Shaping a minibinder against a Nocardioides repeat protein

Our target is a tetratricopeptide repeat-containing protein from Nocardioides, possibly a single domain of it. The site is mostly helical, mixing aromatic and aliphatic side chains with charged ones.

Target sequence: MALDRARAASSPVALDWDASLLHNIGMVHADAGDHEAALVAFEEALEARMRIGDPARTRVARWMVGWTLRLLGETERARDIQRALKDELDAIGEVDPYVDEELALLGG

Starting minibinder, 89 residues: MPHFDFSEEFREEYGEEFEKEKKEVEKKFEEHGKDTSDLSEKVLNLFVLAFPGSTEESKKIKARFVKSNPSLRPYAEVLFGKEELEKFL

A model of the two together, with the target as the first chain:
Amino acid sequence: MALDRARAASSPVALDWDASLLHNIGMVHADAGDHEAALVAFEEALEARMRIGDPARTRVARWMVGWTLRLLGETERARDIQRALKDELDAIGEVDPYVDEELALLGG
Amino acid sequence: MPHFDFSEEFREEYGEEFEKEKKEVEKKFEEHGKDTSDLSEKVLNLFVLAFPGSTEESKKIKARFVKSNPSLRPYAEVLFGKEELEKFL
Repeated sequence: MALDRARAASSPVALDWDASLLHNIGMVHADAGDHEAALVAFEEALEARMRIGDPARTRVARWMVGWTLRLLGETERARDIQRALKDELDAIGEVDPYVDEELALLGG
Repeated sequence: MPHFDFSEEFREEYGEEFEKEKKEVEKKFEEHGKDTSDLSEKVLNLFVLAFPGSTEESKKIKARFVKSNPSLRPYAEVLFGKEELEKFL
């Protein structure tokens, strides 16, 4: 397969690529300590992941939003996200230690 | 601490392709005298992810990144072309 992202602009591959690009922009901003800019990028990545419809990758994008909100001091919003993720993982019999770690930091 | 870097995810799904593009990006920087040792791994990987994109969405994303990181503009100019970059900045 000749993967040319420019030639596949309207395909699912192009949408997945954009979501990953947005996530990595968020990571760059977070590493620089600009959590407000990171939040914007992670929320855009989440929106893109929701349109693609991969539940596991969408949960990662939600985790990043929750993590960033905690760093911004938006504790209640962050906790709501991490609790929702925990409930979903419990329902499918899975454990994500990063969700558990965030809930511990957020007071459960 | 995010539990993964999407550049690592791309290695799992697009391993050979991602590494080939990373080598091409590094080579292009070297050919233009840009020292990649000054770039964090995350920034270098971001350039690799952004390098092939030419959709209107990817151009908008690249422009926002460059505007937010002006010290990286000389690197962006090497990869995307100064004239092309200016069209969406």

Every structure and outcome here is computed, and nothing is measured at the bench. Substitutions are always in the binder, and each variant is compared with the baseline, the best design so far.

Binder His3 grazes target Tyr98, and binder Glu9 forms a salt bridge with target Arg57. Does p.His3Phe + p.Glu9Tyr reduce affinity?

Prediction: Yes, sharply. No reliable binding pose emerges. Losing the charge pair may contribute, though either substitution could be responsible.

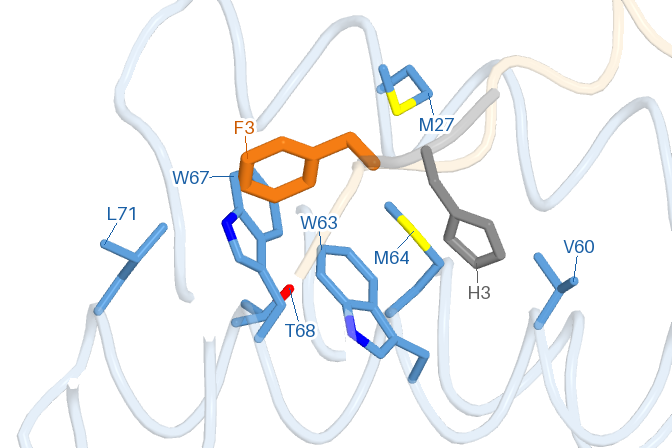
Here p.His3Phe appears near target Trp63, Met64 and Trp67, with the old side chain gray, the new one orange and target residues blue. In every panel, a dashed line is a polar contact in that particular model; the discussion ignores those that don't recur across predictions.

Binder Phe4 rests on target Val60, and binder Phe10 on target Trp17 and Ser20. Is the interaction reinforced by p.Phe4Gly + p.Phe10Met?

Prediction: No, likely undermined. The binder's placement becomes uncertain. Glycine removes a hydrophobic side chain and frees the backbone, which may unsettle the N-terminal loop.

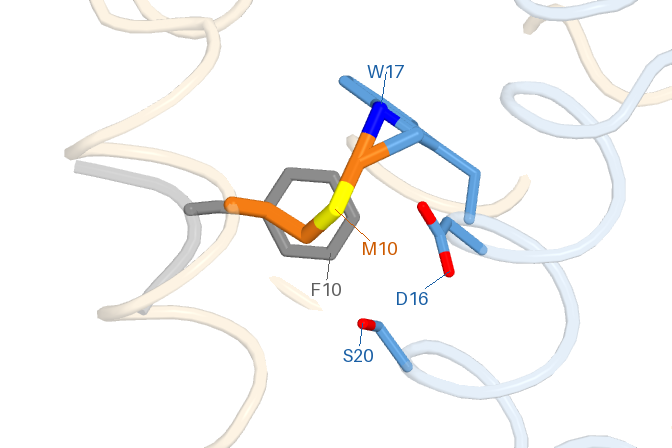
The p.Phe10Met substitution with target Asp16, Trp17 and Ser20.

Take Phe10 again, together with Ile61, which sits in the binder's third helix against target Leu21 and Leu22. Would p.Phe10Gln + p.Ile61Glu improve, impair or maintain binding?

Prediction: Likely impair it. No convincing complex forms, plausibly because a carboxylate is costly to bury against two leucines.

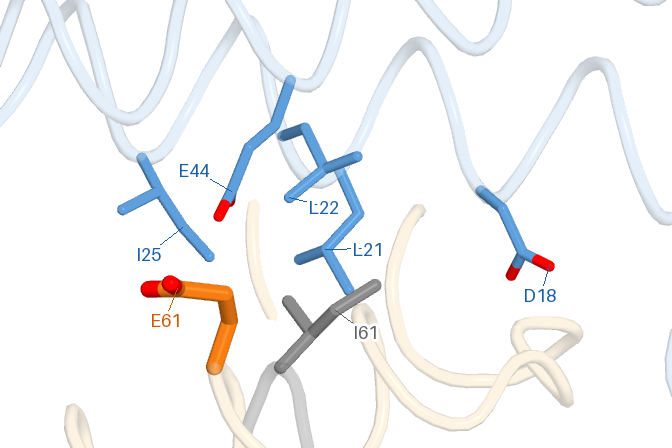
The p.Ile61Glu substitution with target Leu21, Leu22 and Glu44.

Leu46, in the binder's second helix, meets target Leu21 and Ile25, while binder Phe10 still touches target Trp17 and Ser20. If we order p.Phe10Tyr + p.Leu46Lys, should we expect better or worse binding?

Prediction: Neither, about the same. Binder Tyr10 lies against target Asp16 and Arg57, and binder Lys46 only brushes target Leu21 and Asn24. Binder Lys42 loses its salt bridge to target Asp31, while binder Phe4 gains a backbone hydrogen bond to target His23, so gains and losses may cancel. The baseline stays.

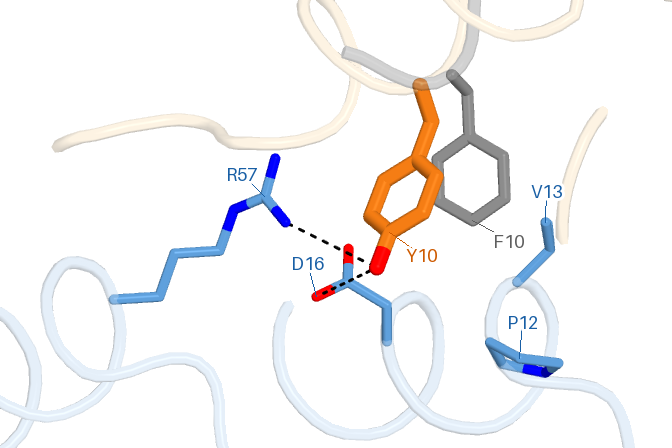
The p.Phe10Tyr substitution with target Val13, Asp16 and Arg57.

Binder Met1 touches target Tyr98, and binder Phe6 touches target Ser20, His23 and Arg49. What is p.Met1Ser + p.Phe6Arg likely to do to binding?

Prediction: Likely nothing. The pose shifts, and binder Ser1 finds no lasting partner. Binder Arg6 pairs with target Asp96 and lies along target Val60, Trp63, Met64 and Tyr98. Lost packing at binder Phe10 and Glu17 may offset this, and neither substitution is kept.

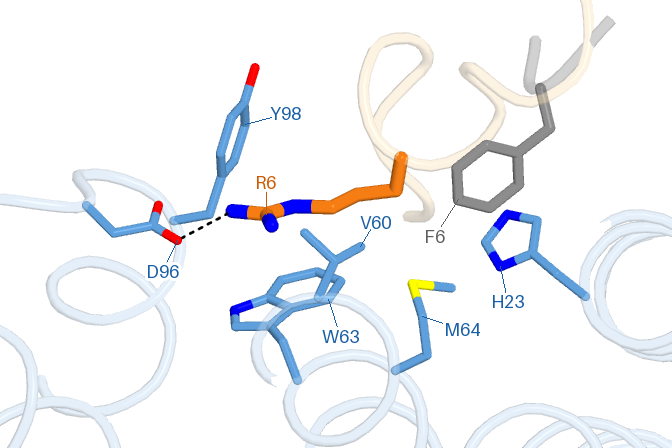
The p.Phe6Arg substitution with target His23, Trp63, Asp96 and Tyr98.

Binder Asp5 has no stable contact, whereas binder Leu46 leans on target Leu21 and Ile25. Does p.Asp5Thr + p.Leu46Phe hold the target more tightly?

Prediction: Seemingly not; its grip loosens greatly. No dependable pose remains. A rigid ring may be too bulky where flexible lysine is accommodated.

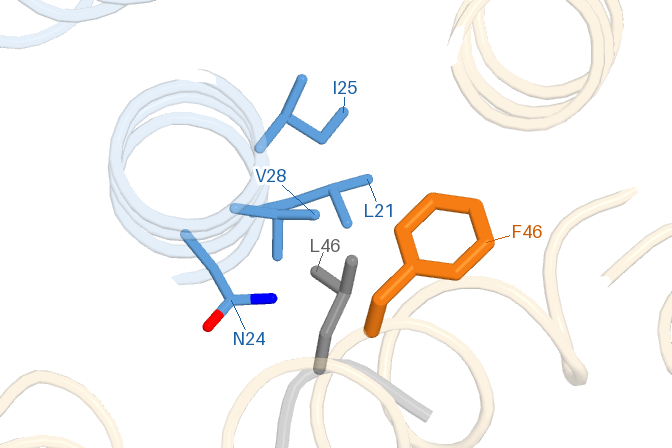
The p.Leu46Phe substitution with target Leu21, Asn24, Ile25 and Val28.

Binder Glu17 contacts target Leu3, and binder Leu49 contacts target Trp17 and Asn24. Does p.Glu17Asp + p.Leu49Arg reduce affinity?

Prediction: Yes, it does. The binder cannot be placed reliably, perhaps because long, charged arginine fits poorly in leucine's place.

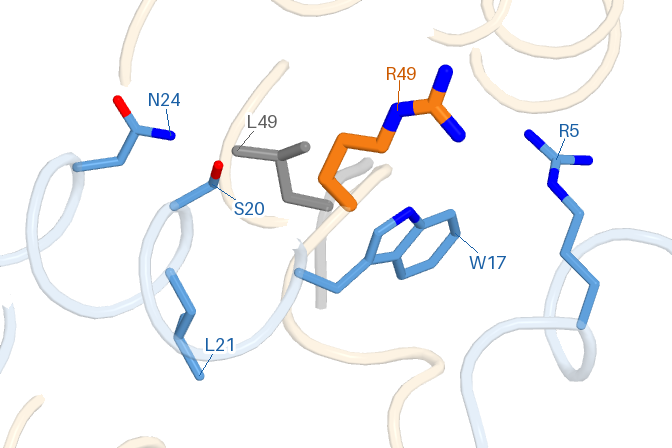
The p.Leu49Arg substitution with target Arg5, Trp17, Leu21 and Asn24.

Binder Pro2 nestles against target Trp63, Met64 and Trp67, and binder Glu9 pairs with target Arg57. Is the interaction reinforced by p.Pro2Met + p.Glu9Tyr?

Prediction: No, likely undermined. The pose is again uncertain. Both variants carrying Tyr9 suffer, which casts suspicion on it, but compact proline may also suit those tryptophans better than methionine.

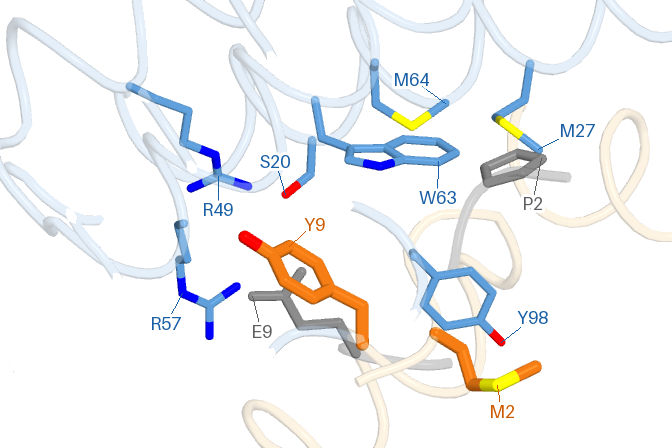
The p.Pro2Met + p.Glu9Tyr substitutions with target Arg57, Trp63 and Met64.

Binder Met1 lies on target Tyr98, and binder Glu21 just reaches target Trp17. Would p.Met1Leu + p.Glu21Asp improve, impair or maintain binding?

Prediction: Likely impair it. No trustworthy pose emerges, and the contacts do not explain why such mild substitutions hurt.

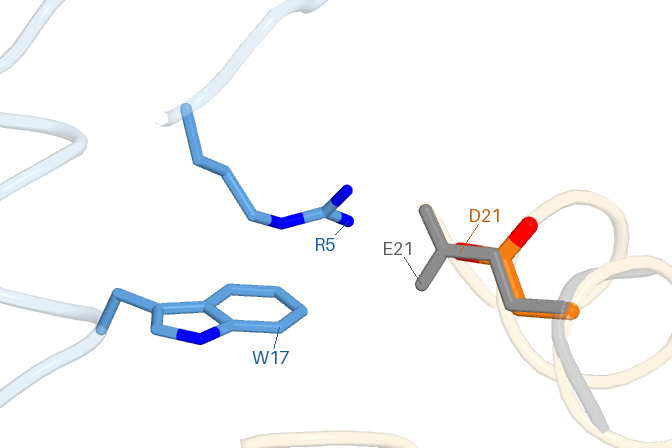
The p.Glu21Asp substitution with target Arg5 and Trp17.

Tyr14, in the binder's first helix, touches target Leu3, and binder Leu46 touches target Leu21 and Ile25. Suppose we order p.Tyr14Phe + p.Leu46Val: does it bind better or worse?

Prediction: Much better, and it becomes the baseline. Binder Phe14 now meets target Val13, Asp16 and Trp17, while binder Val46 meets target Asn24 and Ile25. Dropping the hydroxyl may help bury the ring, and smaller valine may let the helices fit more closely. We cannot separate their contributions.

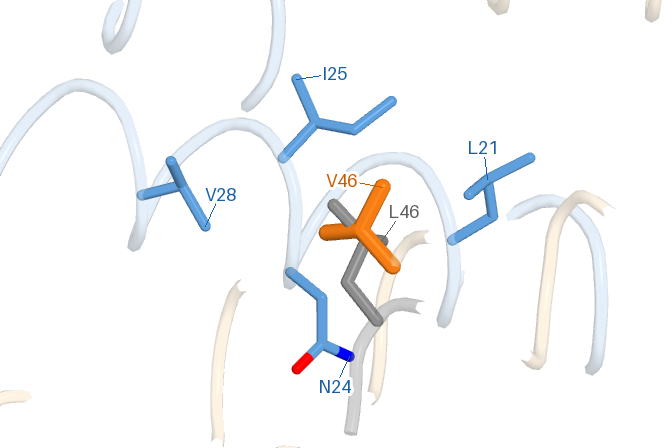
The p.Leu46Val substitution with target Leu21, Asn24, Ile25 and Val28.

Binder Asn45 skims target Asn24, and Asn69, in a binder loop, skims target Val28 and His29. What is p.Asn45Thr + p.Asn69Tyr likely to do to binding?

Prediction: Likely enhance it, so both join Phe14 and Val46 in the baseline. Binder Thr45 settles against target Asn24. Binder Tyr69 covers target Val28 and His29 and hydrogen-bonds to that histidine. Filling out two marginal contacts probably explains the gain.

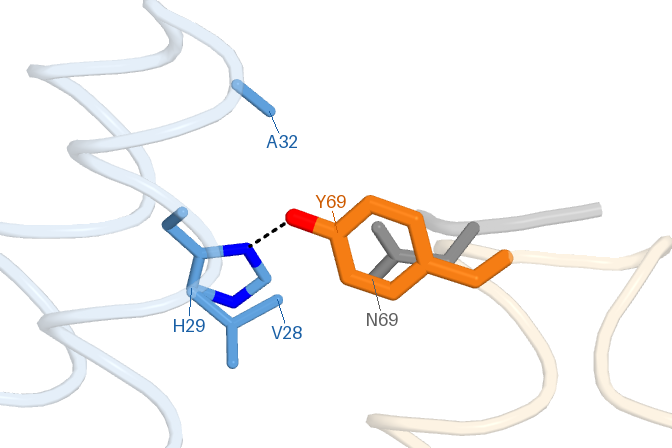
The p.Asn69Tyr substitution with target Val28, His29 and Ala32.

Binder Pro52 rests on target Trp17, and binder Phe65 on target Ile25 and Val28. Does p.Pro52Lys + p.Phe65Leu hold on more tightly?

Prediction: Seemingly not; its grip is far looser. The complex is no longer well defined. Losing proline's loop rigidity, the broad aromatic face, or both could be the cause.

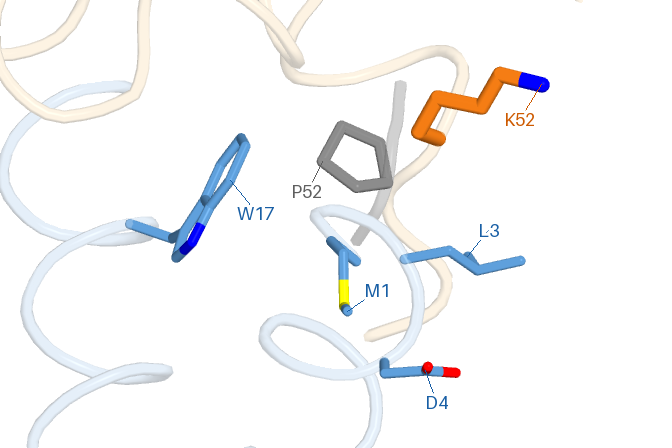
The p.Pro52Lys substitution with target Leu3, Asp4 and Trp17.

Binder Phe18 also touches target Trp17, while binder Phe65 covers target Ile25 and Val28. Does p.Phe18Trp + p.Phe65Tyr reduce affinity?

Prediction: Yes, greatly. No credible pose survives, although both positions stay aromatic. Tryptophan may crowd its neighbours, or tyrosine may bury a hydroxyl against a nonpolar surface.

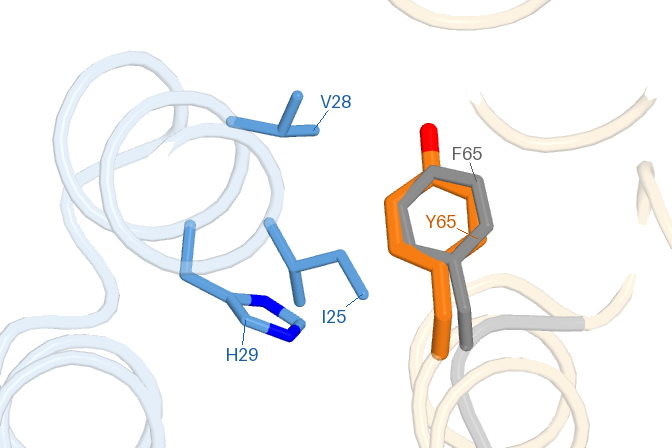
The p.Phe65Tyr substitution with target Ile25, Val28 and His29.

In this baseline, binder Phe10 contacts target Asp16 and Trp17, and binder Leu49 spans target Trp17, Ser20, Leu21 and Asn24. Is the interaction reinforced by p.Phe10Asn + p.Leu49Val?

Prediction: No, likely left as is, and the baseline stands. Binder Asn10 only grazes target Arg57, while binder Val49 keeps all of leucine's partners except target Asn24. The ring at position 10 thus seems dispensable here.

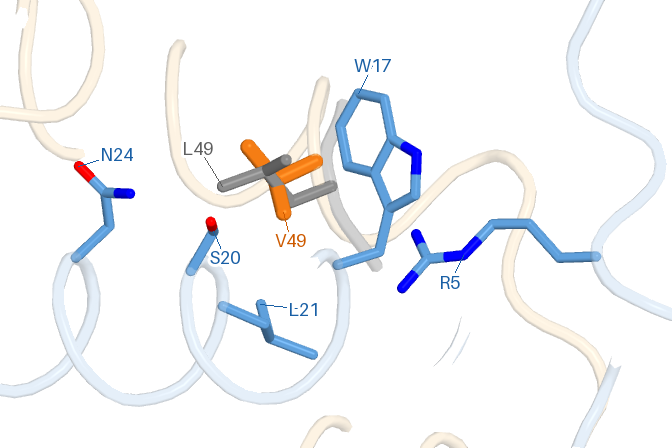
The p.Leu49Val substitution with target Trp17, Ser20, Leu21 and Asn24.

Binder Pro52 sits on target Trp17, and binder Tyr69 hydrogen-bonds to target His29. Would an order of p.Pro52Lys + p.Tyr69Phe bring us a better or worse binder?

Prediction: Worse; binding drops. Binder Lys52 still touches target Trp17, though binder Phe18 no longer does. Binder Phe69 contacts target Val28, His29 and Ala32 without the hydrogen bond. That loss may matter, but so may Lys52, since both variants carrying it fall back.

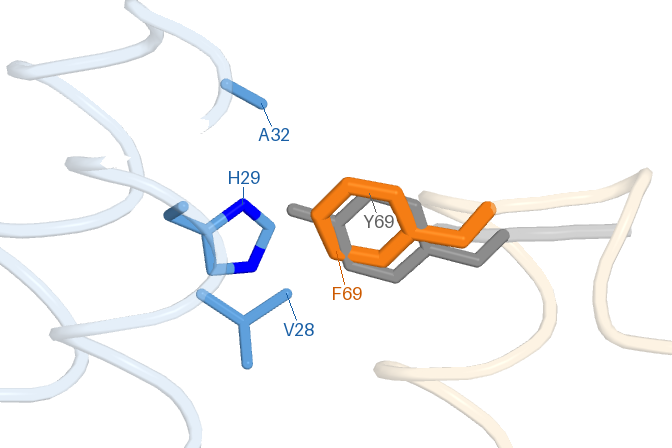
The p.Tyr69Phe substitution with target Val28, His29 and Ala32.

Binder Leu49 spans target Trp17, Ser20, Leu21 and Asn24, while binder Phe51 has no regular partner. What is p.Leu49Ala + p.Phe51Tyr likely to do to binding?

Prediction: Likely diminish it severely. Binder Ala49 gains a backbone hydrogen bond to target Arg7, but its packing shrinks to target Trp17 and Leu21. Binder Tyr51 merely brushes target Met1, and binder Ala50 loses target Leu21. Alanine may be too small for a space that valine fills adequately.

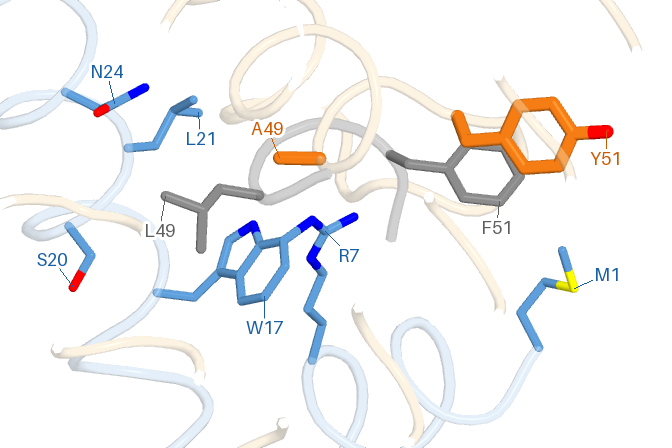
The p.Leu49Ala + p.Phe51Tyr substitutions with target Met1, Arg7, Trp17 and Leu21.

The best design overall carries p.Tyr14Phe + p.Asn45Thr + p.Leu46Val + p.Asn69Tyr. Its interface is confidently modelled, and it is predicted to bind far better than the start.

Final sequence: MPHFDFSEEFREEFGEEFEKEKKEVEKKFEEHGKDTSDLSEKVLTVFVLAFPGSTEESKKIKARFVKSYPSLRPYAEVLFGKEELEKFL

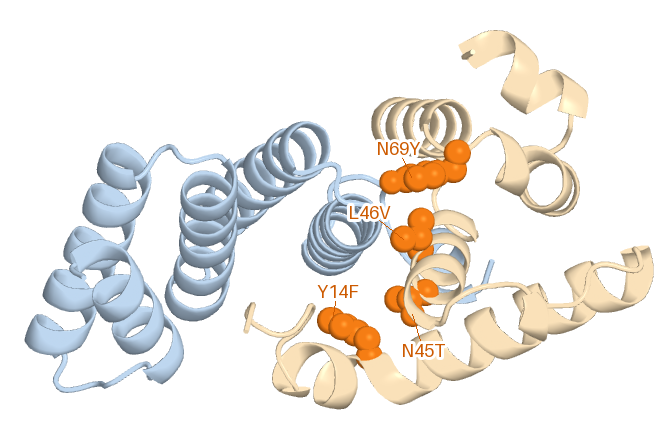
The whole final complex, with the target pale blue, the binder pale orange and side chains that differ from the start as orange spheres.

So what does this target want? Because substitutions come in pairs, each single-position lesson is an inference. The predictions favor well-sized nonpolar side chains along target Val13, Trp17, Leu21, Ile25 and Val28. In the binder, that means phenylalanine at 14, 18 and 65, valine at 46, leucine or valine at 49, proline at 52 and isoleucine at 61.

Around that core, they favor binder Thr45 against target Asn24, binder Tyr69 hydrogen-bonded to target His29, and binder Pro2 against target Trp63 and Trp67. Binder Lys42 and Arg64 form salt bridges with target Asp31 and Glu44, respectively, while binder position 10 appears tolerant.

In the binder, the predictions argue against a ring at 46, arginine or alanine at 49, lysine at 52, glutamate at 61, leucine or tyrosine at 65, glycine at 4 and tyrosine at 9.